# Point mutations in a minibinder against Ladderlectin-like

The target was Ladderlectin-like from Percomorphaceae, possibly a single domain of the protein.

Target sequence: MFAGCTTGWTQFNGKCYIYEPRSMTYAEAEKNCQNKGANLASVHSDEEYKHLQNVVYQATNANGQAWIGGSDCQQKGVWFWSDGTTFDYAKWCRGQPDNFGGNQGCAYMNYGDYDCLDWDDGICATLFPSVCIKRP

Starting binder: MKKIKVTEDQFENAKLIFKEIVDDPELRKDPESVEKFLKKSGINNLSEEEKEEVKKEIKKIFEKEGLTAEEAIEEFKKLVEIQ

Here is the predicted structure of the unmutated complex.
């Protein structure tokens, strides 16, 4: 059996990705992904991040902000992926993560400052669309 | 100043960052807080002129003594038109 991704998901490197256009908090977005058998997207290489950016761009024709699965809410400065994979790669925008205000513990992509389309830490209650990832 | 147009989600997101700043006396007096507010709020449809006008108005709100977060948010709401 060739178990490709189901309708609506795109395949890259043996994983399936889907964009969720509804804006949600980080926790709601992770629960939404889990209801689909997935997690918020983890990123482990430049190639994976480029695919993730393409998923958002193809869905919206824009480089919009979206939740990804990184958080340091359990201990500031110690980042985890919600899917349990090792946090072994990061692509923070310059000056990030800065934990501005003391309550920014969730990672999102396409920050936008100085045209940077990489990551920022944000308040986890912020309403963003998201990208889910799962294995086939 | 013309009211800036924002979505409901943009307004809700801006309120989160606004509250963090207003509730923290150190952030409230920090000159970088106005810049960080705009960058992290997700309000990204402003001309450079509109950005400068909004920054001036936000700075005035942060400088007012004795406002609760709710009162400061009501002042901010006067600057926006929620779509």
């Amino acid at each position: 059996m060739f178990a490709g991704c189901t309708t609506g998901w795109t395949q890259f490197n043996g994983k399936c990705y889907i964009y969720e256009p509804r804006s949600m908090t980080y926790a709601e977005a992770e629960k939404n992904c889990q209801n689909k058998g997935a997690n918020l997207a983890s990123v482990h290489s430049d190639e994976e991040y480029k695919h993730l950016q393409n998923v958002v761009y193809q869905a919206t024709n824009a480089n919009g902000q979206a939740w990804i699965g990184g958080s340091d809410c359990q201990q500031k400065g110690v980042w985890f992926w919600s899917d349990g994979t090792t946090f072994d790669y990061a692509k923070w925008c310059r000056g990030q993560p800065d934990n501005f205000g003391g309550n920014q513990g969730c990672a999102y992509m396409n920050y936008g400052d100085y045209d940077c389309l990489d990551w920022d830490d944000g308040i986890c209650a912020t309403l963003f669309p998201s990208v889910c990832i799962k294995r086939p | 100043m013309k009211k800036i147009k924002v979505t409901e989600d943009q307004f809700e997101n801006a309120k989160l960052i606004f509250k963090e700043i207003v509730d923290d006396p150190e952030l409230r007096k920090d000159p970088e807080s106005v810049e960080k507010f705009l960058k992290k709020s997700g309000i990204n449809n402003l001309s450079e002129e509109e950005k400068e006008e909004v920054k001036k108005e936000i700075k005035k709100i942060f400088e007012k003594e004795g406002l609760t977060a709710e009162e400061a948010i009501e002042e901010f709401k006067k600057l926006v038109e929620i779509q």

All structures and effects on binding described here were computed predictions, and none was measured.

## 1. K36→R

Binder K36, in helix 3, formed a salt bridge with target D98 and lay against target F100. Changing it to arginine was predicted to impair binding, so the starting design remained the baseline. R36 had the same partners as the lysine, leaving the loss unexplained by the contacts.

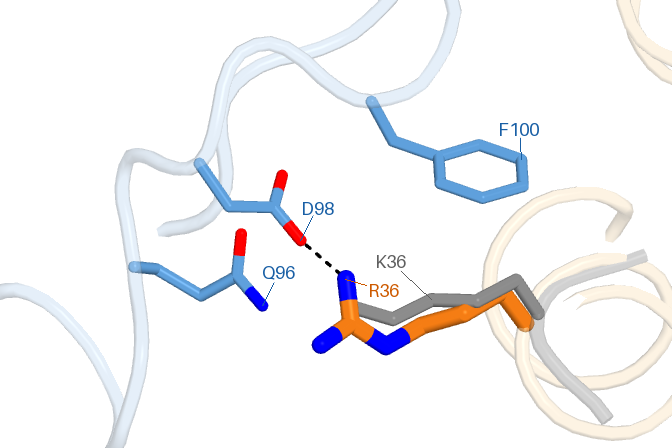
K36→R beside target Q96, D98 and F100, with the old side chain in gray, the new one in orange and target residues in blue. Throughout, dashed lines are the polar contacts of just the one model drawn; the text goes by what most predictions agree on, which may be fewer bonds.

## 2. K39→F

Binder K39, also in helix 3, rested on target D113 and formed a salt bridge with it. With phenylalanine here, the modelled interaction got stronger, and the mutant became the baseline.

F39 spread across the target loop of Y111, G112 and D113 and shared a backbone hydrogen bond with target Q65. Covering this loop with a flat ring was probably worth more than the salt bridge, since exposed charge pairs compete with water. The gain came even though binder E35 now sat near the similarly charged target D113, and binder D9 lost its hydrogen bond to target S23.

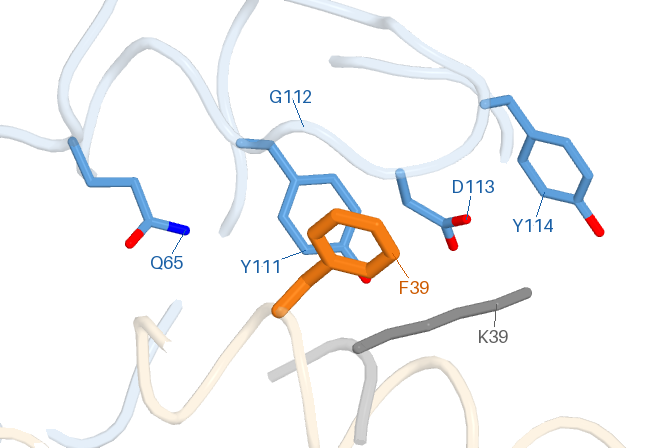
K39→F with target Q65 and the Y111–Y114 loop.

## 3. L16→V, L27→M and F39→T

In the binder, L16 of helix 1 contacted target I123 and A125, L27 of helix 2 touched target F100, and F39 covered the target's Y111–D113 loop. The combined mutant scored far below the baseline in the prediction and was dropped.

V16 kept target I123 but lost A125, while M27 touched target G101 as well as F100. T39 retained the phenylalanine's partners and added a hydrogen bond to target D113. Elsewhere, binder D9 regained target S23, but binder I17 left target I123, binder I21 left target F100, and binder K40 lost its salt bridge to target D121. Looser hydrophobic packing may have outweighed the added hydrogen bonds, though this mutant could not show which mutation was responsible.

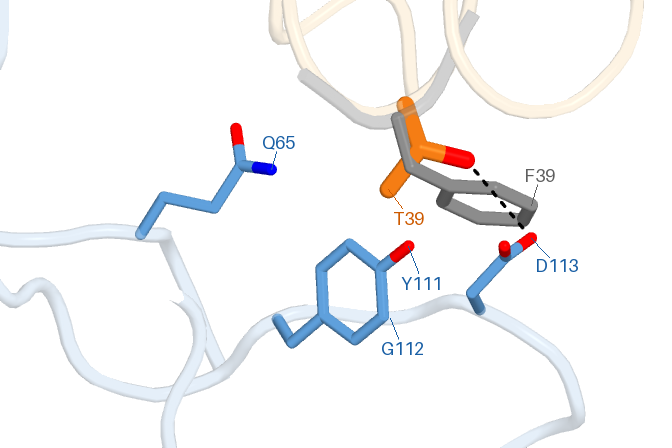
F39→T with target Q65, Y111, G112 and D113.

## 4. D9→E, N13→K and K36→R

In binder helix 1, D9 touched target L127, while N13 nestled against target T126 and L127 and hydrogen-bonded to the L127 backbone. Binder K36 contacted target D98 and F100. Together, the mutations were predicted to diminish binding sharply, and none was kept.

The mutant could not be placed reliably on the target, so its contacts were unknown. A long lysine might have been unable to reproduce the close backbone bond of N13, but K36→R had already been unfavorable alone and the effects could not be separated.

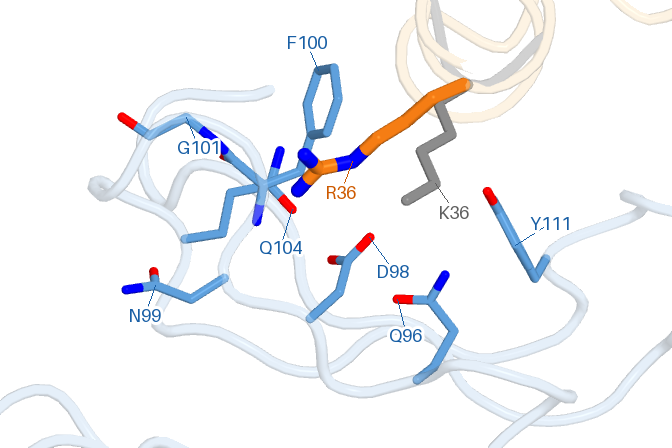
K36→R, with the mutant laid onto the earlier design's pose, near target D98, F100 and Y111.

## 5. E32→R

Binder E32, in helix 3, had no consistent partner on the target. Arginine brought a predicted gain and was carried forward.

R32 formed a salt bridge with target D113, and both lay along and hydrogen-bonded to target Y114. Reversing the charge likely suited this acidic loop, where D113 had lost its partner to K39→F and had binder E35 nearby.

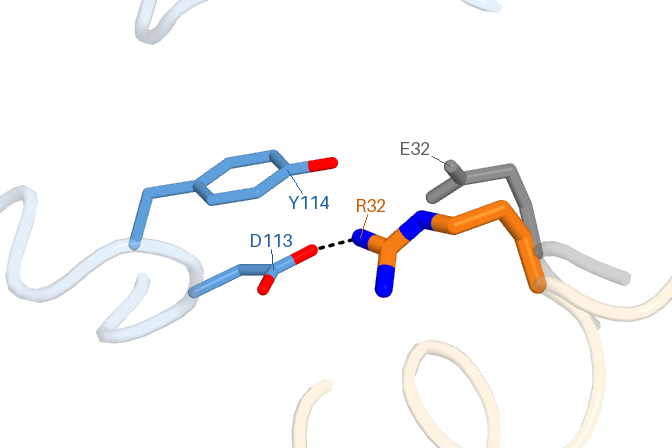
E32→R with target D113 and Y114.

## 6. K36→R

Binder K36 still contacted target D98 and F100, now with R32 one helical turn away. On this background, arginine weakened the modelled interaction, and lysine stayed.

R36 kept both partners and added a salt bridge to target D113, but binder R32 lost its hold on target D113 and Y114. The arginines may have competed for the same aspartate. That could not be the whole explanation, because K36→R had also been unfavorable before R32 was present.

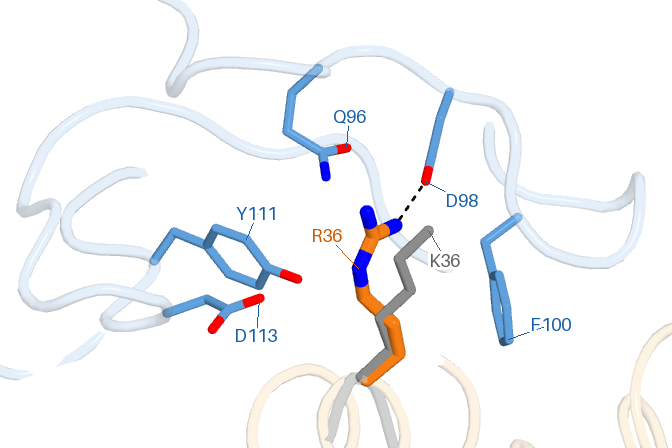
K36→R with target D98, F100, Y111 and D113.

## 7. I17→N

Binder I17, in helix 1, made a hydrophobic contact with target I123. Asparagine was predicted to boost binding, and this mutant took over as the baseline.

N17 only grazed target Q104 and I123, so the contacts did not account for the gain. A polar side chain may have been more comfortable near the glutamine.

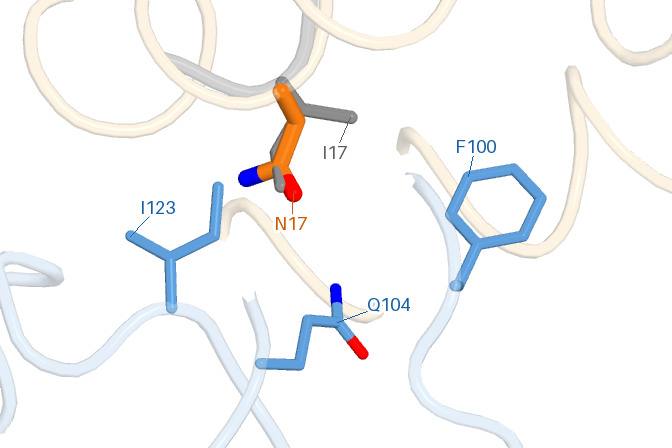
I17→N with target F100, Q104 and I123.

## 8. N44→Q

Binder N44, in a loop, hydrogen-bonded to target Q65. Lengthening it to glutamine left predicted binding about the same, and the baseline was retained. Q44 leaned on target Q65 without the hydrogen bond, suggesting that the bond contributed little or that the new contact made up for it.

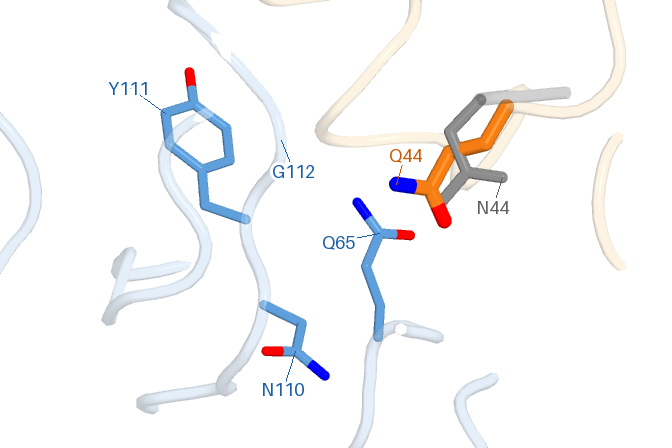
N44→Q with target Q65, N110, Y111 and G112.

## 9. E20→A

Binder E20, in helix 1, lay against target G101 and N103. The alanine mutant was computed to be roughly level with the baseline and was not adopted. A20 merely brushed target G101, so the glutamate's contacts were probably dispensable.

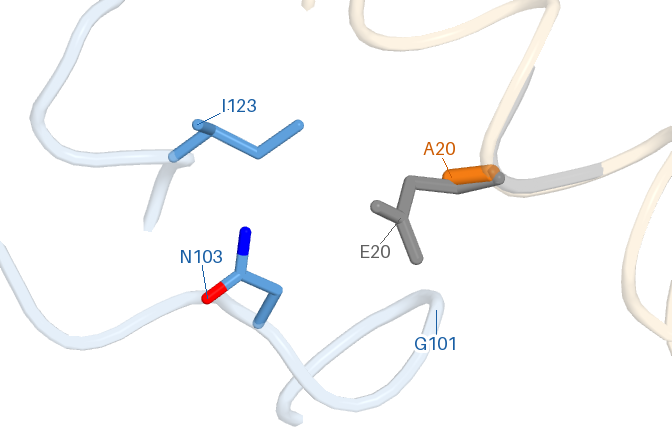
E20→A with target G101, N103 and I123.

## 10. N13→A

Binder N13 sat against target T126 and L127, with a hydrogen bond to the L127 backbone. Trimming it to alanine caused a large predicted loss, and asparagine was kept.

A13 had only a faint contact with target T126. Without the amide, both the hydrogen bond and the contact with L127 disappeared. A bond to the target's backbone demands precise geometry, and this one likely helped hold helix 1 in position.

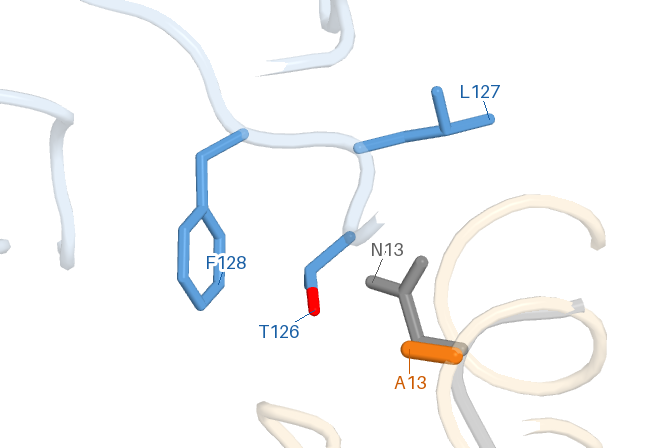
N13→A with target T126, L127 and F128.

## 11. L16→V

Binder L16 spanned target I123 and A125. Valine, this time on its own, was predicted to impair binding severely and was rejected.

V16 reached I123 but not A125, and a new contact between binder E20 and target I123 did not compensate. The shorter side chain probably left this hydrophobic patch underfilled. The mutation could also have explained much of the loss in mutant 3.

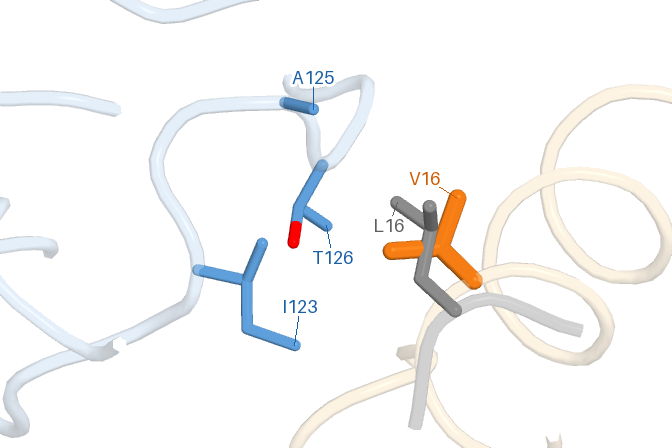
L16→V with target I123, A125 and T126.

## 12. L16→W, K36→R and K40→R

Binder L16 contacted target I123 and A125, and binder K36 contacted target D98 and F100. Binder K40, in helix 3, formed salt bridges with target D98, D120 and D121, lay against F100 and Q104, and hydrogen-bonded to Q104 and the D121 backbone. The modelled interaction got much weaker with these mutations, and the baseline stood.

No dependable binding arrangement emerged. Tryptophan may have been too bulky for the leucine's site, and arginine's broad head may not have fitted the acidic cluster around K40. Neither idea was tested in isolation, and K36→R carried its own penalty.

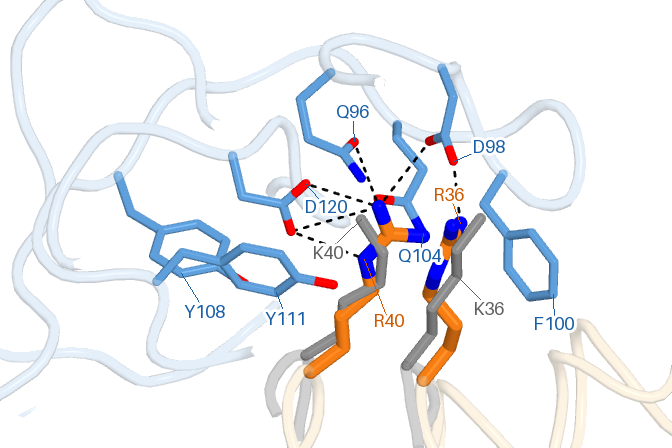
K40→R and K36→R with target D98, F100, Q104, Y108 and D120.

## 13. N13→I

The amide of binder N13 bonded to the backbone of target L127, beside T126. Isoleucine was predicted to diminish binding greatly and was not carried forward.

The mutant's position on the target was too uncertain to assign contacts. Isoleucine has about the size of asparagine but no side-chain hydrogen-bonding group. Taken with the alanine result, this suggested that the site needed the amide and that nonpolar bulk was no substitute.

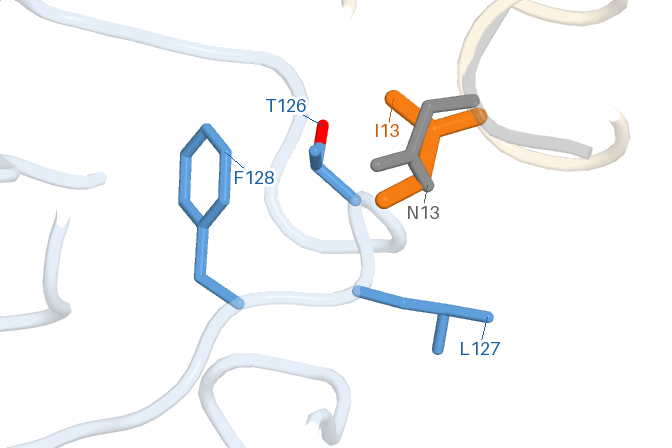
N13→I, with the mutant laid onto the earlier design's pose, near target T126, L127 and F128.

## 14. D24→N

Binder D24, in a loop, made no lasting contact with the target. Removing its charge made little difference to predicted binding, so the baseline was unchanged. N24 also stayed clear of the target, which fitted the neutral result.

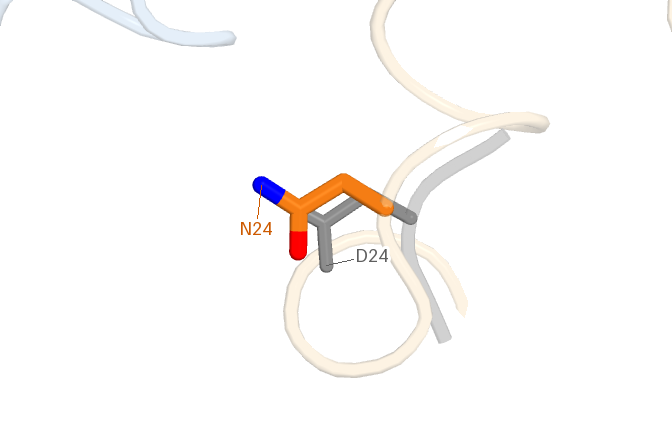
D24→N, with no target residue close enough to be drawn.

## 15. F18→L, E20→A and D24→N

Binder F18, in helix 1, and D24 had no regular target partners, while binder E20 touched target G101 and N103. This combination was predicted to improve binding, and all three mutations entered the baseline.

L18 remained off the interface, A20 skimmed target G101 and I123, and N24 skimmed target G101. Such light contacts did not explain the gain. E20→A and D24→N had each been neutral alone, so F18→L may have acted indirectly through the binder's fold, or removing both negative charges may have helped near an acidic target surface.

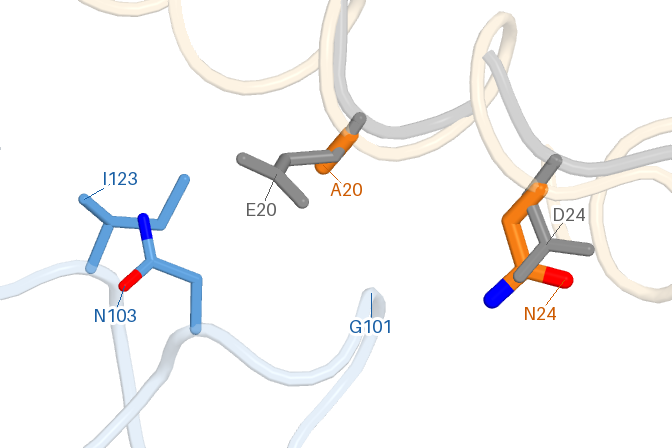
E20→A and D24→N with target G101, N103 and I123.

## 16. A20→V

Binder A20 lightly touched target G101 and I123. Valine gave neither a clear predicted gain nor a loss, and alanine stayed. V20 sat more firmly on target G101, but with glutamate, alanine and valine behaving similarly, this position appeared to be tolerant.

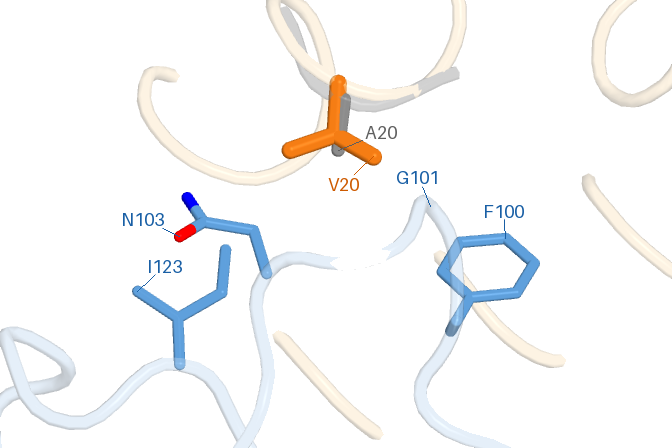
A20→V with target F100, G101, N103 and I123.

## 17. L16→Y, N24→S and N44→Y

Binder L16 lay across target I123 and A125, while binder loop residues N24 and N44 made glancing contacts with target G101 and Q65, respectively. In the prediction, this mutant scored far below the baseline, and it was discarded.

Y16 kept target A125 but lost I123, S24 drew away from the target, and Y44 rested on target Q65. Position 16 was the likeliest cause, since valine had also covered only part of that patch, although L16→Y was never tested alone.

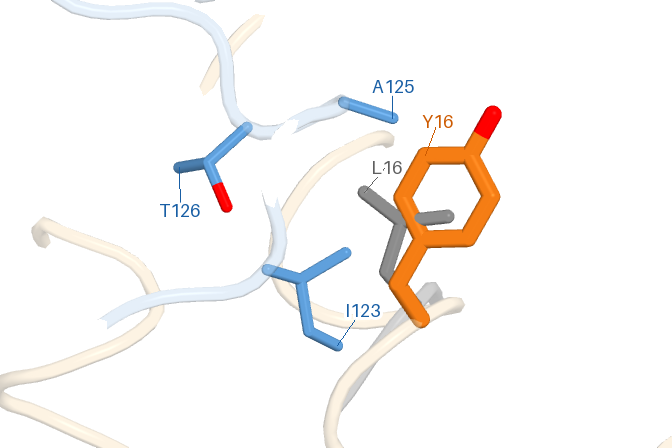
L16→Y with target I123, A125 and T126.

## Final design

Mutant 15 was the best overall, carrying I17→N, F18→L, E20→A, D24→N, E32→R and K39→F. It had a confidently modelled interface and was predicted to bind far better than the starting design.

Final binder: MKKIKVTEDQFENAKLNLKAIVDNPELRKDPRSVEKFLFKSGINNLSEEEKEEVKKEIKKIFEKEGLTAEEAIEEFKKLVEIQ

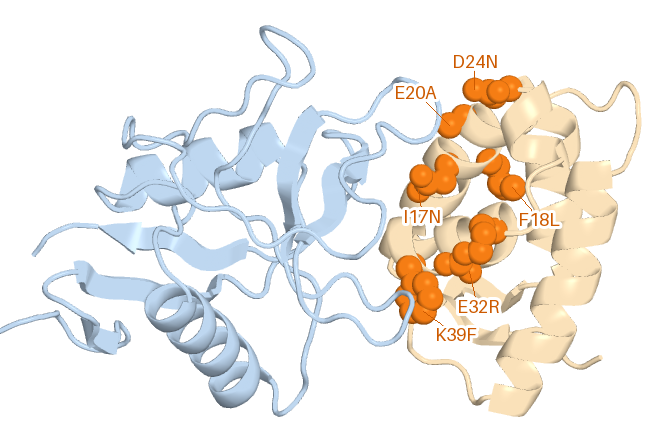
The final complex, with the target in pale blue, the binder in pale orange and side chains that differ from the start as orange spheres.

## What the predictions favored

On binder helix 1, the predictions favored asparagine at 13, bonding to the backbone of target L127, and leucine at 16, covering both target I123 and A125. Nonpolar replacements at 13 and a shorter side chain at 16 caused large predicted losses. Aromatics at 16 also fared badly, though only in combination with other mutations. Asparagine was preferred to isoleucine at binder position 17, while positions 20, 24 and 44 tolerated the single mutations tried.

On binder helix 3, the predictions favored positive charges facing the target's aspartates: arginine at 32 for D113 and neighboring Y114, and lysine at 36 for D98, where arginine was repeatedly unfavorable. Binder K40 engaged target D98, D120 and D121, but was never mutated alone. Phenylalanine was preferred to lysine at 39, over the target's Y111–D113 loop. Binder I21, L27, S33, K36 and K40 surrounded target F100 in the final model. Overall, the predictions favored keeping this close fit, and disfavored giving up N13 or L16 or placing a second arginine next to R32 at position 36.